# Shaping a minibinder for an integrase SAM-like domain

The surface this binder covers combines a short exposed strand with a helical face, where aromatic and aliphatic side chains lie among several arginines. It belongs to an integrase SAM-like N-terminal domain-containing protein from Acidobacteriota.

Target sequence: MRSLQAWVSRRVGGWSLVRARGTMVRYRYREDVLTWLTRHGVCPRPSTPPALAHEFVNDLYRYELRRLREQLVSGTIPRIGYADRVVALRRKYPLVSLRPSEWAEPVS

Starting binder, 88 residues: MDKELVKELKKVLGDVSEEEIEEYFEPAAKAFELGVDIEIPSKGIKGVRAGPETLVKLLLAQKDPKIREQLKAELKEAIEEIKKLEEQ

Folding the sequences together gives this model.
């Protein structure tokens, strides 16, 4: 068995066994939202409030926008076409157009 | 992994080589696909998982020095674990 698989197996066991203590609200995320979250590398748990996942996606978007602006200021990318790059970046983040309540419903 | 993110992460971590960082990402990406990740301490105490590239971006975006240091420590620990496994 490869060393990588052994490391993964130990960590999977740890994560899959972790559960929230006591009563907590669970959420059913929309499938299209989950698809985008996966593209962003974000995986909510059933207990993850949509407001928290929303904060992560906003942080990612703001980081990417800041990085793009820094490239413009440093001269790494030209001023011509910068607006098109900002538009392209925004299109990768359609989730930020939704309210957190639209990402998921609480379930009983 | 974006080569520029590796360089930025090395600047933040300081005592970890680019090679150690690069060797970490493939197994970390696999772990994320299998449901194992580094939990983000301030925002993930209540359970959000992030893939390795996303985690790096969130670290680089983090403004709170306490949260930033916690993320740095967890990343260094994960990189060290992978390094030890590769030495076997």
């Amino acid at each position: 068995m490869r060393s990588l698989q052994a490391w993964v197996s130990r960590r999977v066991g740890g994560w899959s066994l972790v559960r929230a203590r006591g009563t907590m609200v669970r959420y059913r995320y929309r499938e299209d939202v989950l698809t985008w979250l996966t593209r962003h590398g974000v995986c909510p748990r059933p207990s993850t409030p949509p407001a928290l996942a929303h904060e992560f996606v906003n942080d990612l978007y703001r980081y990417e926008l800041r990085r793009l602006r820094e490239q413009l200021v440093s001269g790494t990318i030209p001023r011509i076409g910068y607006a098109d790059r900002v538009v392209a970046l925004r299109r990768k983040y359609p989730l930020v157009s939704l309210r957190p309540s639209e990402w998921a419903e609480p379930v009983s | 992994m974006d080569k520029e993110l590796v360089k930025e992460l090395k600047k933040v971590l300081g005592d970890v080589s680019e090679e150690e960082i690069e060797e970490y990402f493939e197994p970390a990406a696999k772990a994320f696909e299998l449901g194992v990740d580094i939990e983000i301490p301030s925002k993930g105490i209540k359970g959000v998982r992030a893939g390795p590239e996303t985690l790096v971006k969130l670290l680089l975006a983090q403004k709170d020095p306490k949260i930033r240091e916690q993320l740095k420590a967890e990343l260094k620990e994960a990189i060290e674990e992978i390094k030890k496994l590769e030495e076997q």

At the outset, the binder's Arg49 and Gly51 form backbone hydrogen bonds with the target's Cys43 and Gly41. Binder helix 3 lies across target Leu60 and Tyr63, and helix 4 rests on target Trp7. Each round makes substitutions in the best design so far, called the parent. All structures and outcomes here are predictions, and none has been checked by experiment.

## Round 1

What happens on changing proline 27 to isoleucine in helix 2 and leucine 85 to glutamate in helix 4?

Computed binding stays about level, and the parent is kept. Ile27 settles against target Leu4 and Trp7, where proline only grazed the surface. Glu85 keeps the contact with target Trp7 but trades Ser3 for a salt bridge to Arg10. Gains and losses may cancel.

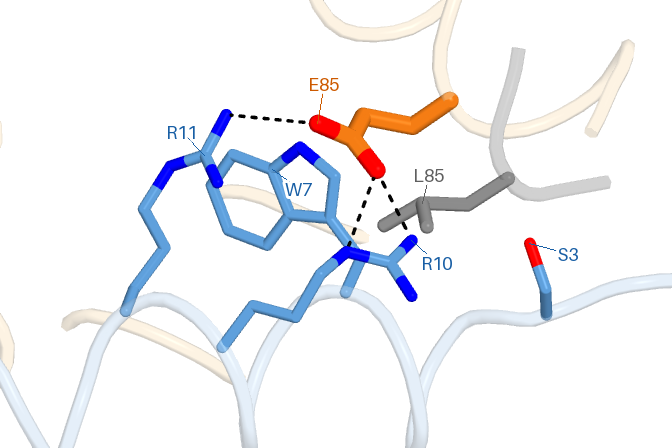
Leucine 85 to glutamate, with the old side chain in gray, the new in orange, and target Ser3, Trp7, Arg10 and Arg11 in blue. These views use one predicted model apiece and draw its polar contacts as dashes; the discussion ignores those that don't recur across predictions.

## Round 2

How does the binder fare with isoleucine 45 to tryptophan and lysine 46 to leucine in a loop, alanine 50 to leucine in the strand, and alanine 61 to methionine in helix 3?

The modelled interface improves greatly, making this the new parent. In a shifted pose, Trp45 reaches target Phe56, Leu50 covers target Val42 and Phe56, and Leu46 brushes target Leu52. Their predecessors made little or no contact. Met61 extends beyond target Tyr63 to Arg62 and Arg66. Burying more nonpolar surface probably outweighs binder Lys43 losing target Phe56 and Asp59, though no single substitution can take the credit.

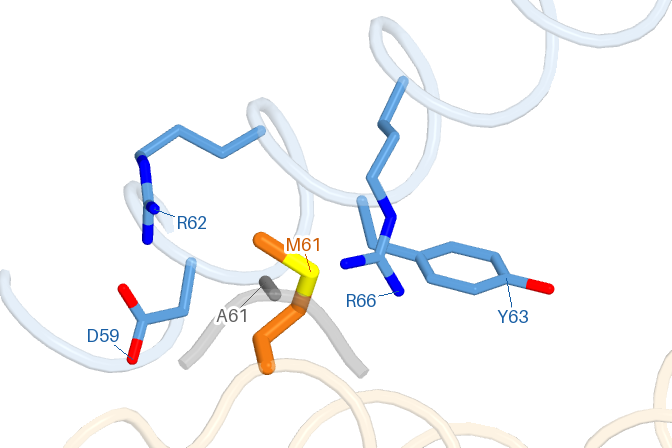
Alanine 61 to methionine, beside target Asp59, Arg62, Tyr63 and Arg66.

## Round 3

What follows from lysine 30 to leucine in helix 2, valine 36 to threonine and glycine 51 to tyrosine in loops, and methionine 61 to alanine?

Computed binding goes down sharply, so the parent stands. Tyr51 preserves the backbone bond to target Gly41 and leans on Cys43, but Leu30 loses target Leu4, and Ala61 gives up target Arg62 and Arg66. Position 36 has no lasting contact either way. The blame cannot be divided here.

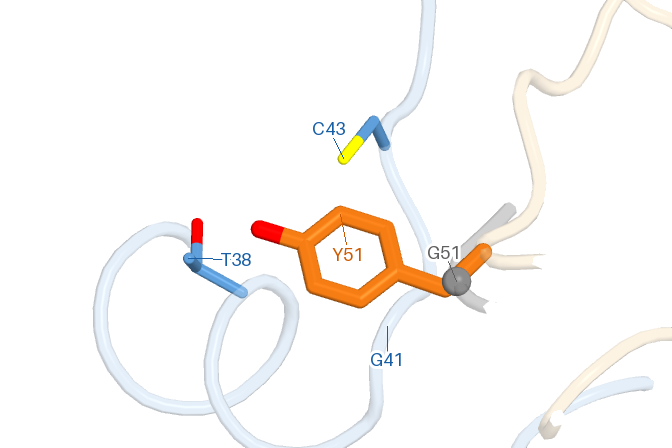
Glycine 51 to tyrosine, near target Thr38, Gly41 and Cys43.

## Round 4

What does alanine 31 to leucine do in helix 2?

The modelled interface deteriorates, and the substitution is dropped. Alanine skims target Leu4 and Val8, whereas leucine meets target Leu17 in an altered pose that breaks the salt bridge from binder Asp2 to target Arg67. The extra bulk may not fit the parent's arrangement.

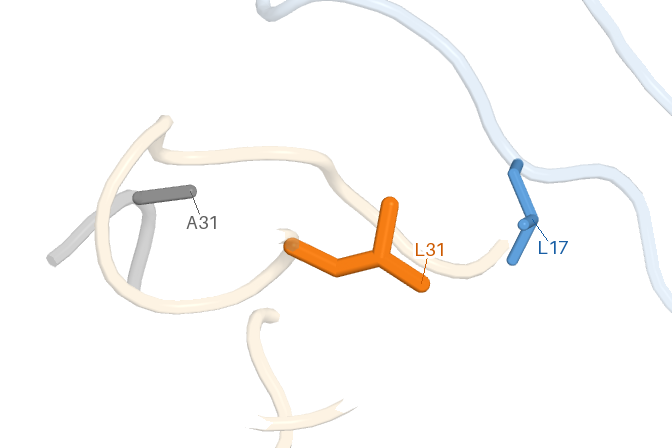
Alanine 31 to leucine by target Leu17, with the old binder overlaid on the new pose.

## Round 5

How does threonine 54 to asparagine play out in helix 3?

Computed binding goes down steeply, and threonine stays. In the parent it hydrogen-bonds to the backbone of target His40 and nestles against Gly41 and Leu60. The variant cannot be placed reliably. Asparagine is also polar, but perhaps cannot mimic threonine's compact pairing of hydroxyl and methyl groups.

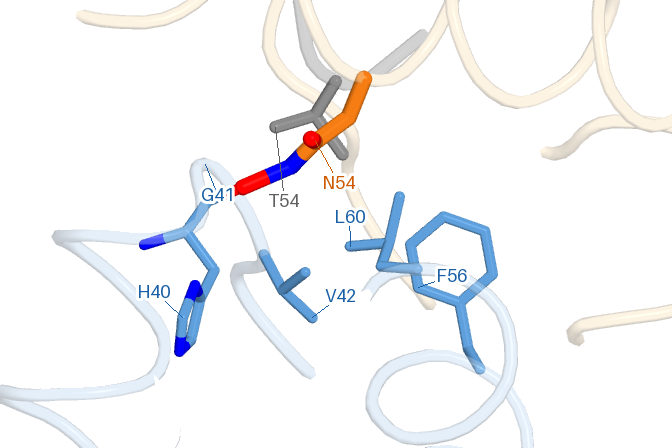
Threonine 54 to asparagine, among target His40, Gly41, Val42, Phe56 and Leu60.

## Round 6

What about methionine 61 to arginine, further along that helix?

The modelled interface deteriorates badly, leaving the parent in place. Arg61 still reaches target Arg62 and Tyr63, and exchanges Arg66 for Asp59. However, it brings positive charge close to target Arg62, a likely penalty that neutral methionine avoids.

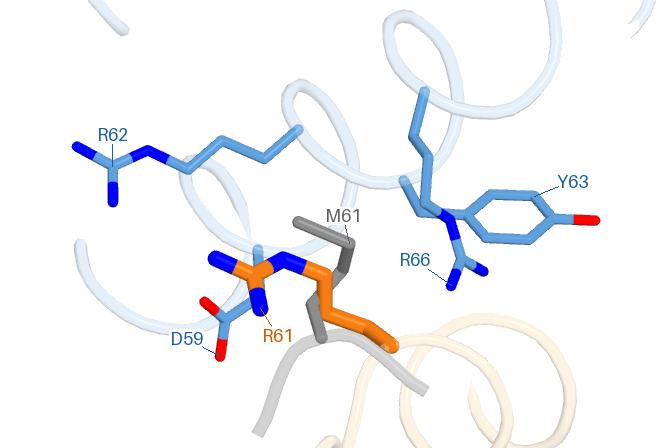
Methionine 61 to arginine, with target Asp59, Arg62, Tyr63 and Arg66.

## Round 7

Does glutamine 62 to glutamate, in the loop after helix 3, make a difference?

Computed binding goes up, and the variant becomes the parent. Neither side chain holds a steady contact, although the pose adjusts and binder Glu4 meets target Arg67. Negative charge may suit this arginine-rich face, but direct contacts do not explain the gain.

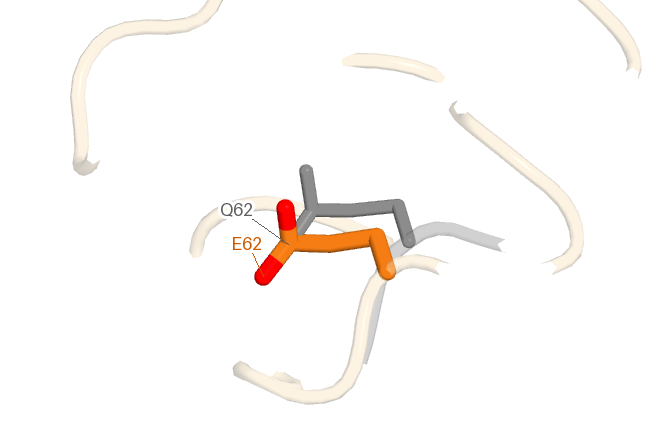
Glutamine 62 to glutamate, with no target residue near enough to draw.

## Round 8

What if two positions revert, leucine 46 to lysine and methionine 61 to alanine?

The modelled interface deteriorates severely, and neither reversion is kept. Leu46 rests on target Pro49 in the parent, while lysine merely brushes target Leu52. Ala61 retains target Tyr63 but loses Arg62. Reduced nonpolar contact at either site could be responsible.

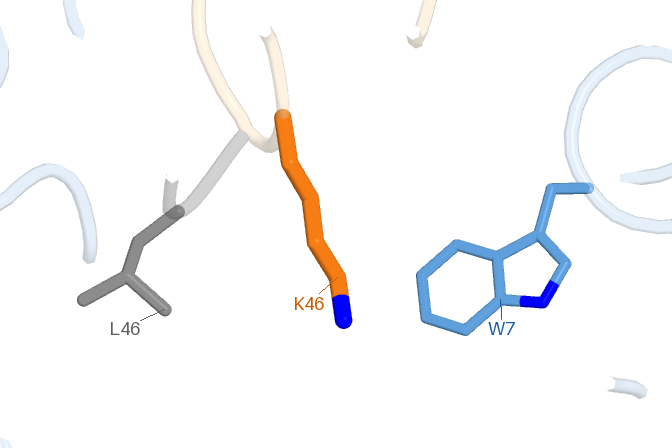
Leucine 46 to lysine, with target Trp7 drawn and the old binder superposed on the new pose.

## Round 9

Where do glutamate 4 to aspartate in helix 1 and proline 27 to alanine in helix 2 lead?

The modelled interface improves, and both pass into the parent. Each contact actually loosens: Asp4 only skims target Arg67 and Gln71, and Ala27 hardly reaches target Leu4. The contacts leave the gain unexplained, though alanine generally suits a helix better than proline.

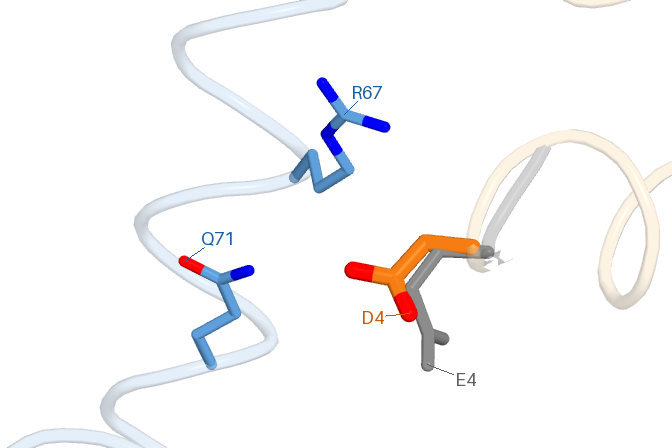
Glutamate 4 to aspartate, near target Arg67 and Gln71.

## Round 10

What comes of isoleucine 38 to proline in a loop, with alanine 78 to glycine in helix 4?

Computed binding goes down, so the pair is set aside. Pro38 gains contact with target Trp15, and position 78 still just grazes target Trp7, but binder Leu5 slips off target Tyr63. Proline may constrain the loop awkwardly, or glycine may loosen the helix.

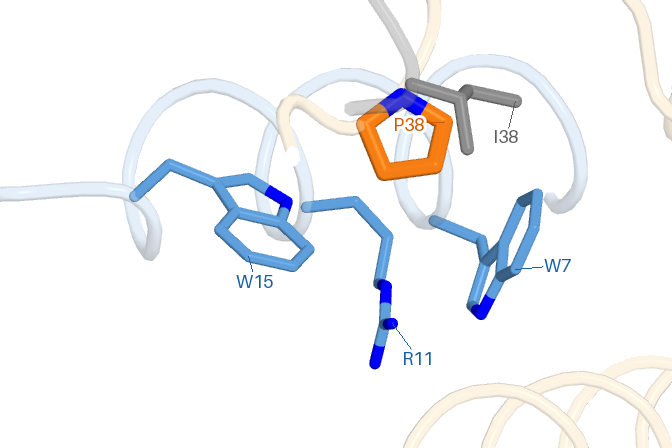
Isoleucine 38 to proline, beside target Trp7, Arg11 and Trp15.

## Round 11

How do phenylalanine 32 to aspartate in helix 2 and lysine 63 to arginine in a loop work together?

The modelled interface deteriorates, and the parent remains. Asp32 abandons the ring's contact with target Cys43, while Arg63, like lysine, holds positive charge near target Arg62. Lost packing is a plausible cause, but the effects are not separated.

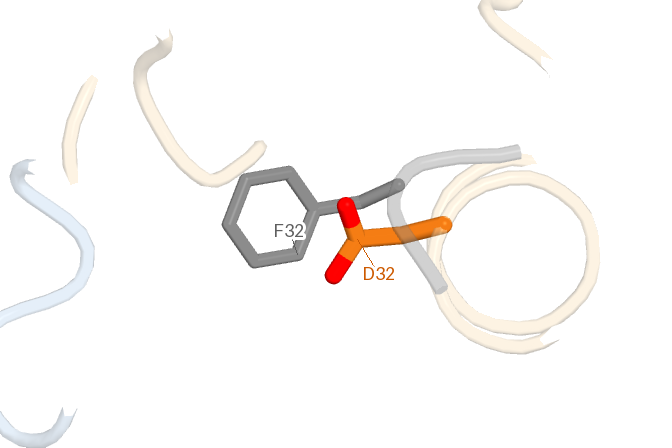
Phenylalanine 32 to aspartate, with the old binder overlaid on the new pose and no target residue in drawing range.

## Round 12

And phenylalanine 32 to histidine, by itself?

Computed binding is essentially unchanged, and phenylalanine is retained. Histidine touches target Cys43 only lightly, and binder Val48 leaves target Thr48. Close packing from position 32 therefore seems dispensable, at least while a ring remains there.

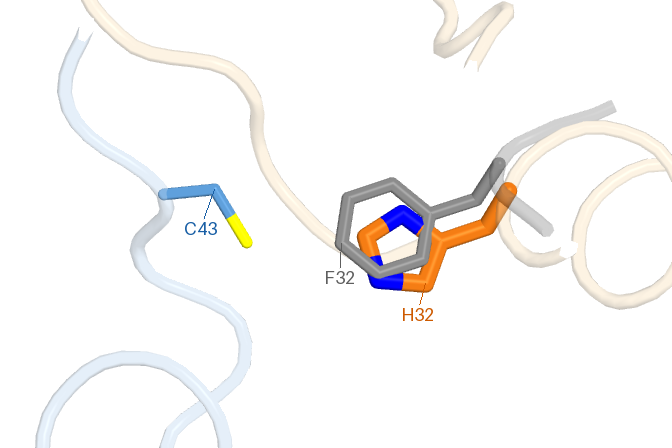
Phenylalanine 32 to histidine, next to target Cys43.

## Round 13

What results from lysine 57 to glutamate in helix 3 and isoleucine 82 to valine in helix 4?

Computed binding goes down heavily, with no dependable pose, and both are discarded. The parent's Lys57 lies over target Leu60 and Tyr63 and forms a salt bridge with Glu64, while its Ile82 sits on target Trp7. Glutamate would probably repel target Glu64, although the smaller valine may also contribute.

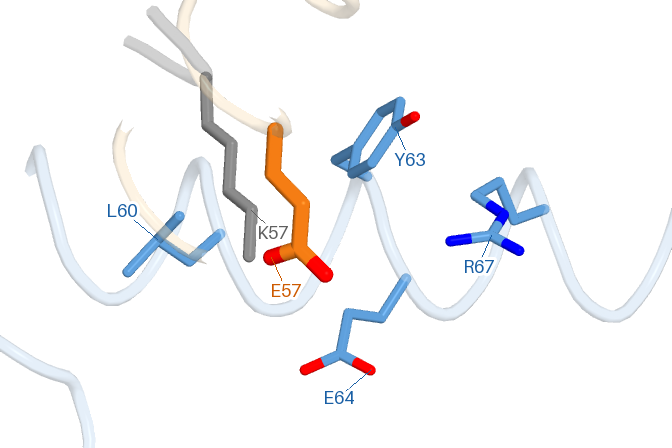
Lysine 57 to glutamate, among target Leu60, Tyr63, Glu64 and Arg67.

## Round 14

What is the effect of proline 41 to lysine, in a loop?

The modelled interface holds about steady, and the parent carries on. Proline scarcely reaches target Arg19 and lysine finds no stable partner, so little seems to be at stake.

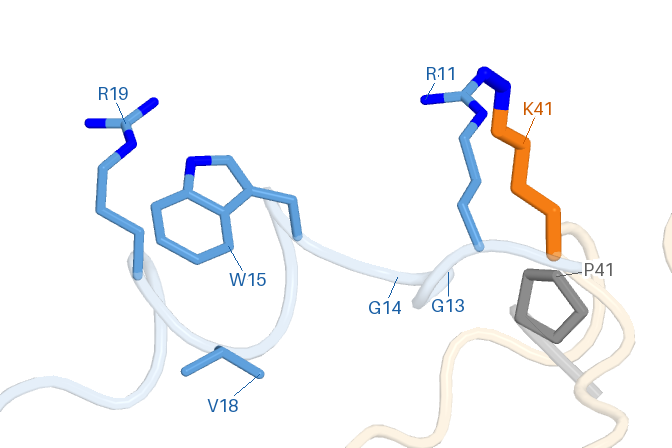
Proline 41 to lysine, with target residues including Arg11, Trp15 and Arg19.

## Round 15

How does the binder respond to leucine 50 to aspartate in its strand?

The modelled interface deteriorates drastically, so leucine stays. It covers target Val42 and Phe56 in the parent, whereas the variant has no trustworthy pose. Burying a carboxylate against these nonpolar groups would probably strip away its water without supplying a partner.

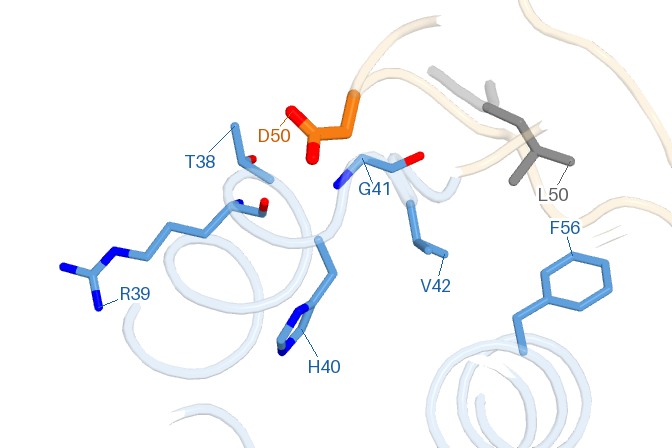
Leucine 50 to aspartate, laid onto the parent's pose near target Gly41, Val42 and Phe56.

## Round 16

What happens with alanine 31 to phenylalanine in helix 2 and leucine 58 to serine in helix 3?

Computed binding goes down a long way, and neither is adopted. Phe31 finds target Trp7 as the binder moves, while Ser58 keeps target Phe56 but loses Leu60. Binder Val48 also comes off target Phe56. New salt bridges elsewhere apparently cannot make up for the thinner hydrophobic cover.

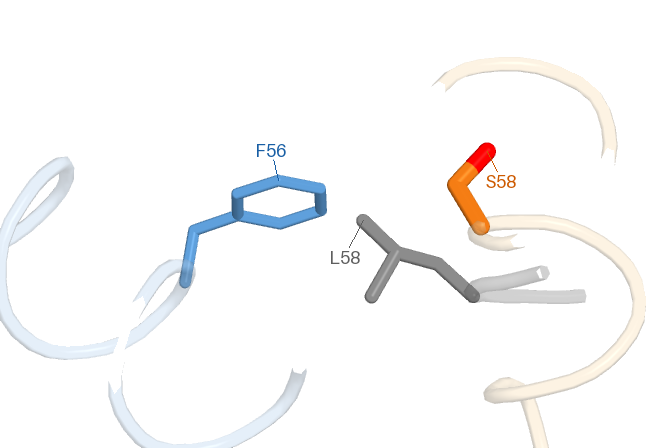
Leucine 58 to serine by target Phe56, with the old binder aligned to the new pose.

## Round 17

What does aspartate 37 to valine bring to its loop?

The modelled interface deteriorates, and aspartate is kept. Its salt bridge to target Arg45 gives way to glancing contacts with target Val12 and Arg45, which suggests that charge pairing is worth more here than a nonpolar group.

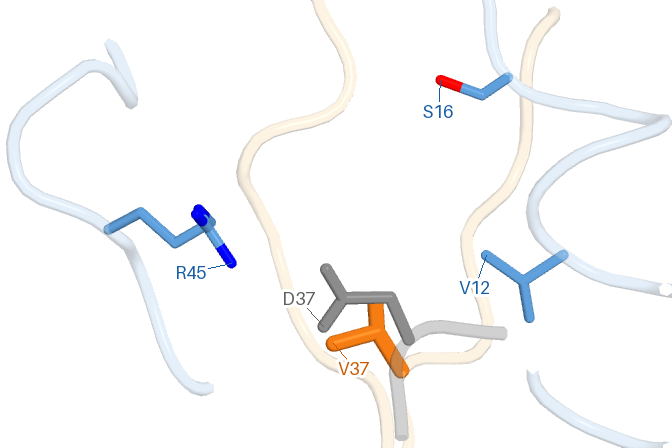
Aspartate 37 to valine, near target Val12, Ser16 and Arg45.

## Round 18

How does alanine 31 to isoleucine combine with the loop substitutions aspartate 2 to glutamate, glutamate 39 to isoleucine and proline 41 to phenylalanine?

Computed binding goes down, and the parent is unchanged. Glu2 preserves the salt bridge to target Arg67, but none of the new hydrophobic side chains engages steadily. Position 39 loses its contact with target Arg19 and its salt bridge to Arg45, which may account for some of the decline.

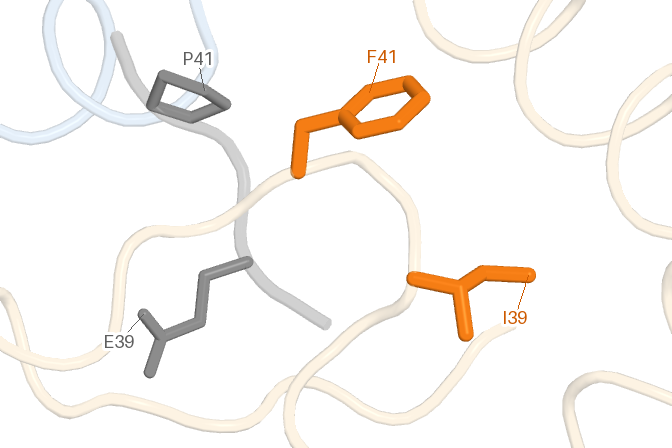
Glutamate 39 to isoleucine and proline 41 to phenylalanine, with the old binder overlaid on the new pose and no target residue close enough to show.

## Round 19

What does methionine 61 to alanine do alone?

The modelled interface deteriorates, so methionine remains. Alanine touches target Tyr63 but falls short of Arg62, and in the shifted pose binder Leu5 and Phe32 lose their contacts. This substitution probably contributes to the larger declines in rounds 3 and 8, although those have different parents.

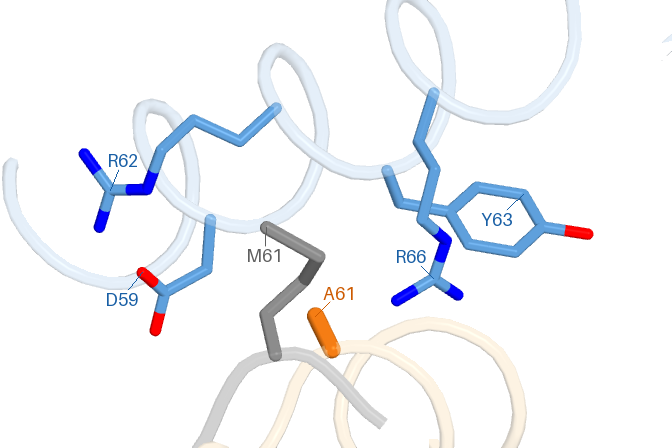
Methionine 61 to alanine, beside target Asp59, Arg62, Tyr63 and Arg66.

## The resulting design and its lessons

The best design comes from round 9, with computed binding far above that of the start. It carries Asp4, Ala27, Trp45, Leu46, Leu50, Met61 and Glu62.

Final sequence: MDKDLVKELKKVLGDVSEEEIEEYFEAAAKAFELGVDIEIPSKGWLGVRLGPETLVKLLLMEKDPKIREQLKAELKEAIEEIKKLEEQ

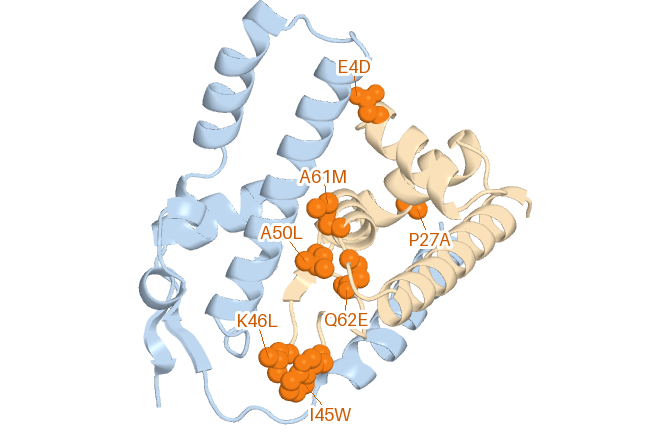
The whole final complex, with the target pale blue, the binder pale orange and side chains that differ from the start as orange spheres.

The predictions favor a binder that pairs its backbone with target Gly41 and Cys43 and covers the neighboring nonpolar patch. Binder Leu46, Val48, Leu50 and Leu58 supply that cover, over target Pro49, Leu52, Val42, Phe56 and Leu60. On binder helix 3, the models prefer threonine at 54 and long, neutral methionine at 61, and probably a positive charge at 57 facing target Glu64.

Around the rim, they favor acidic side chains: binder Asp37 and Glu39 pair with target Arg45, Asp2 pairs with target Arg67, and Glu62 helps without a direct partner. Binder positions 32 and 41 tolerate some change. The predictions argue against aspartate in the nonpolar patch, alanine or arginine at 61, bulky residues at 31, and exchanging the salt bridges to target Arg45 for hydrophobic side chains.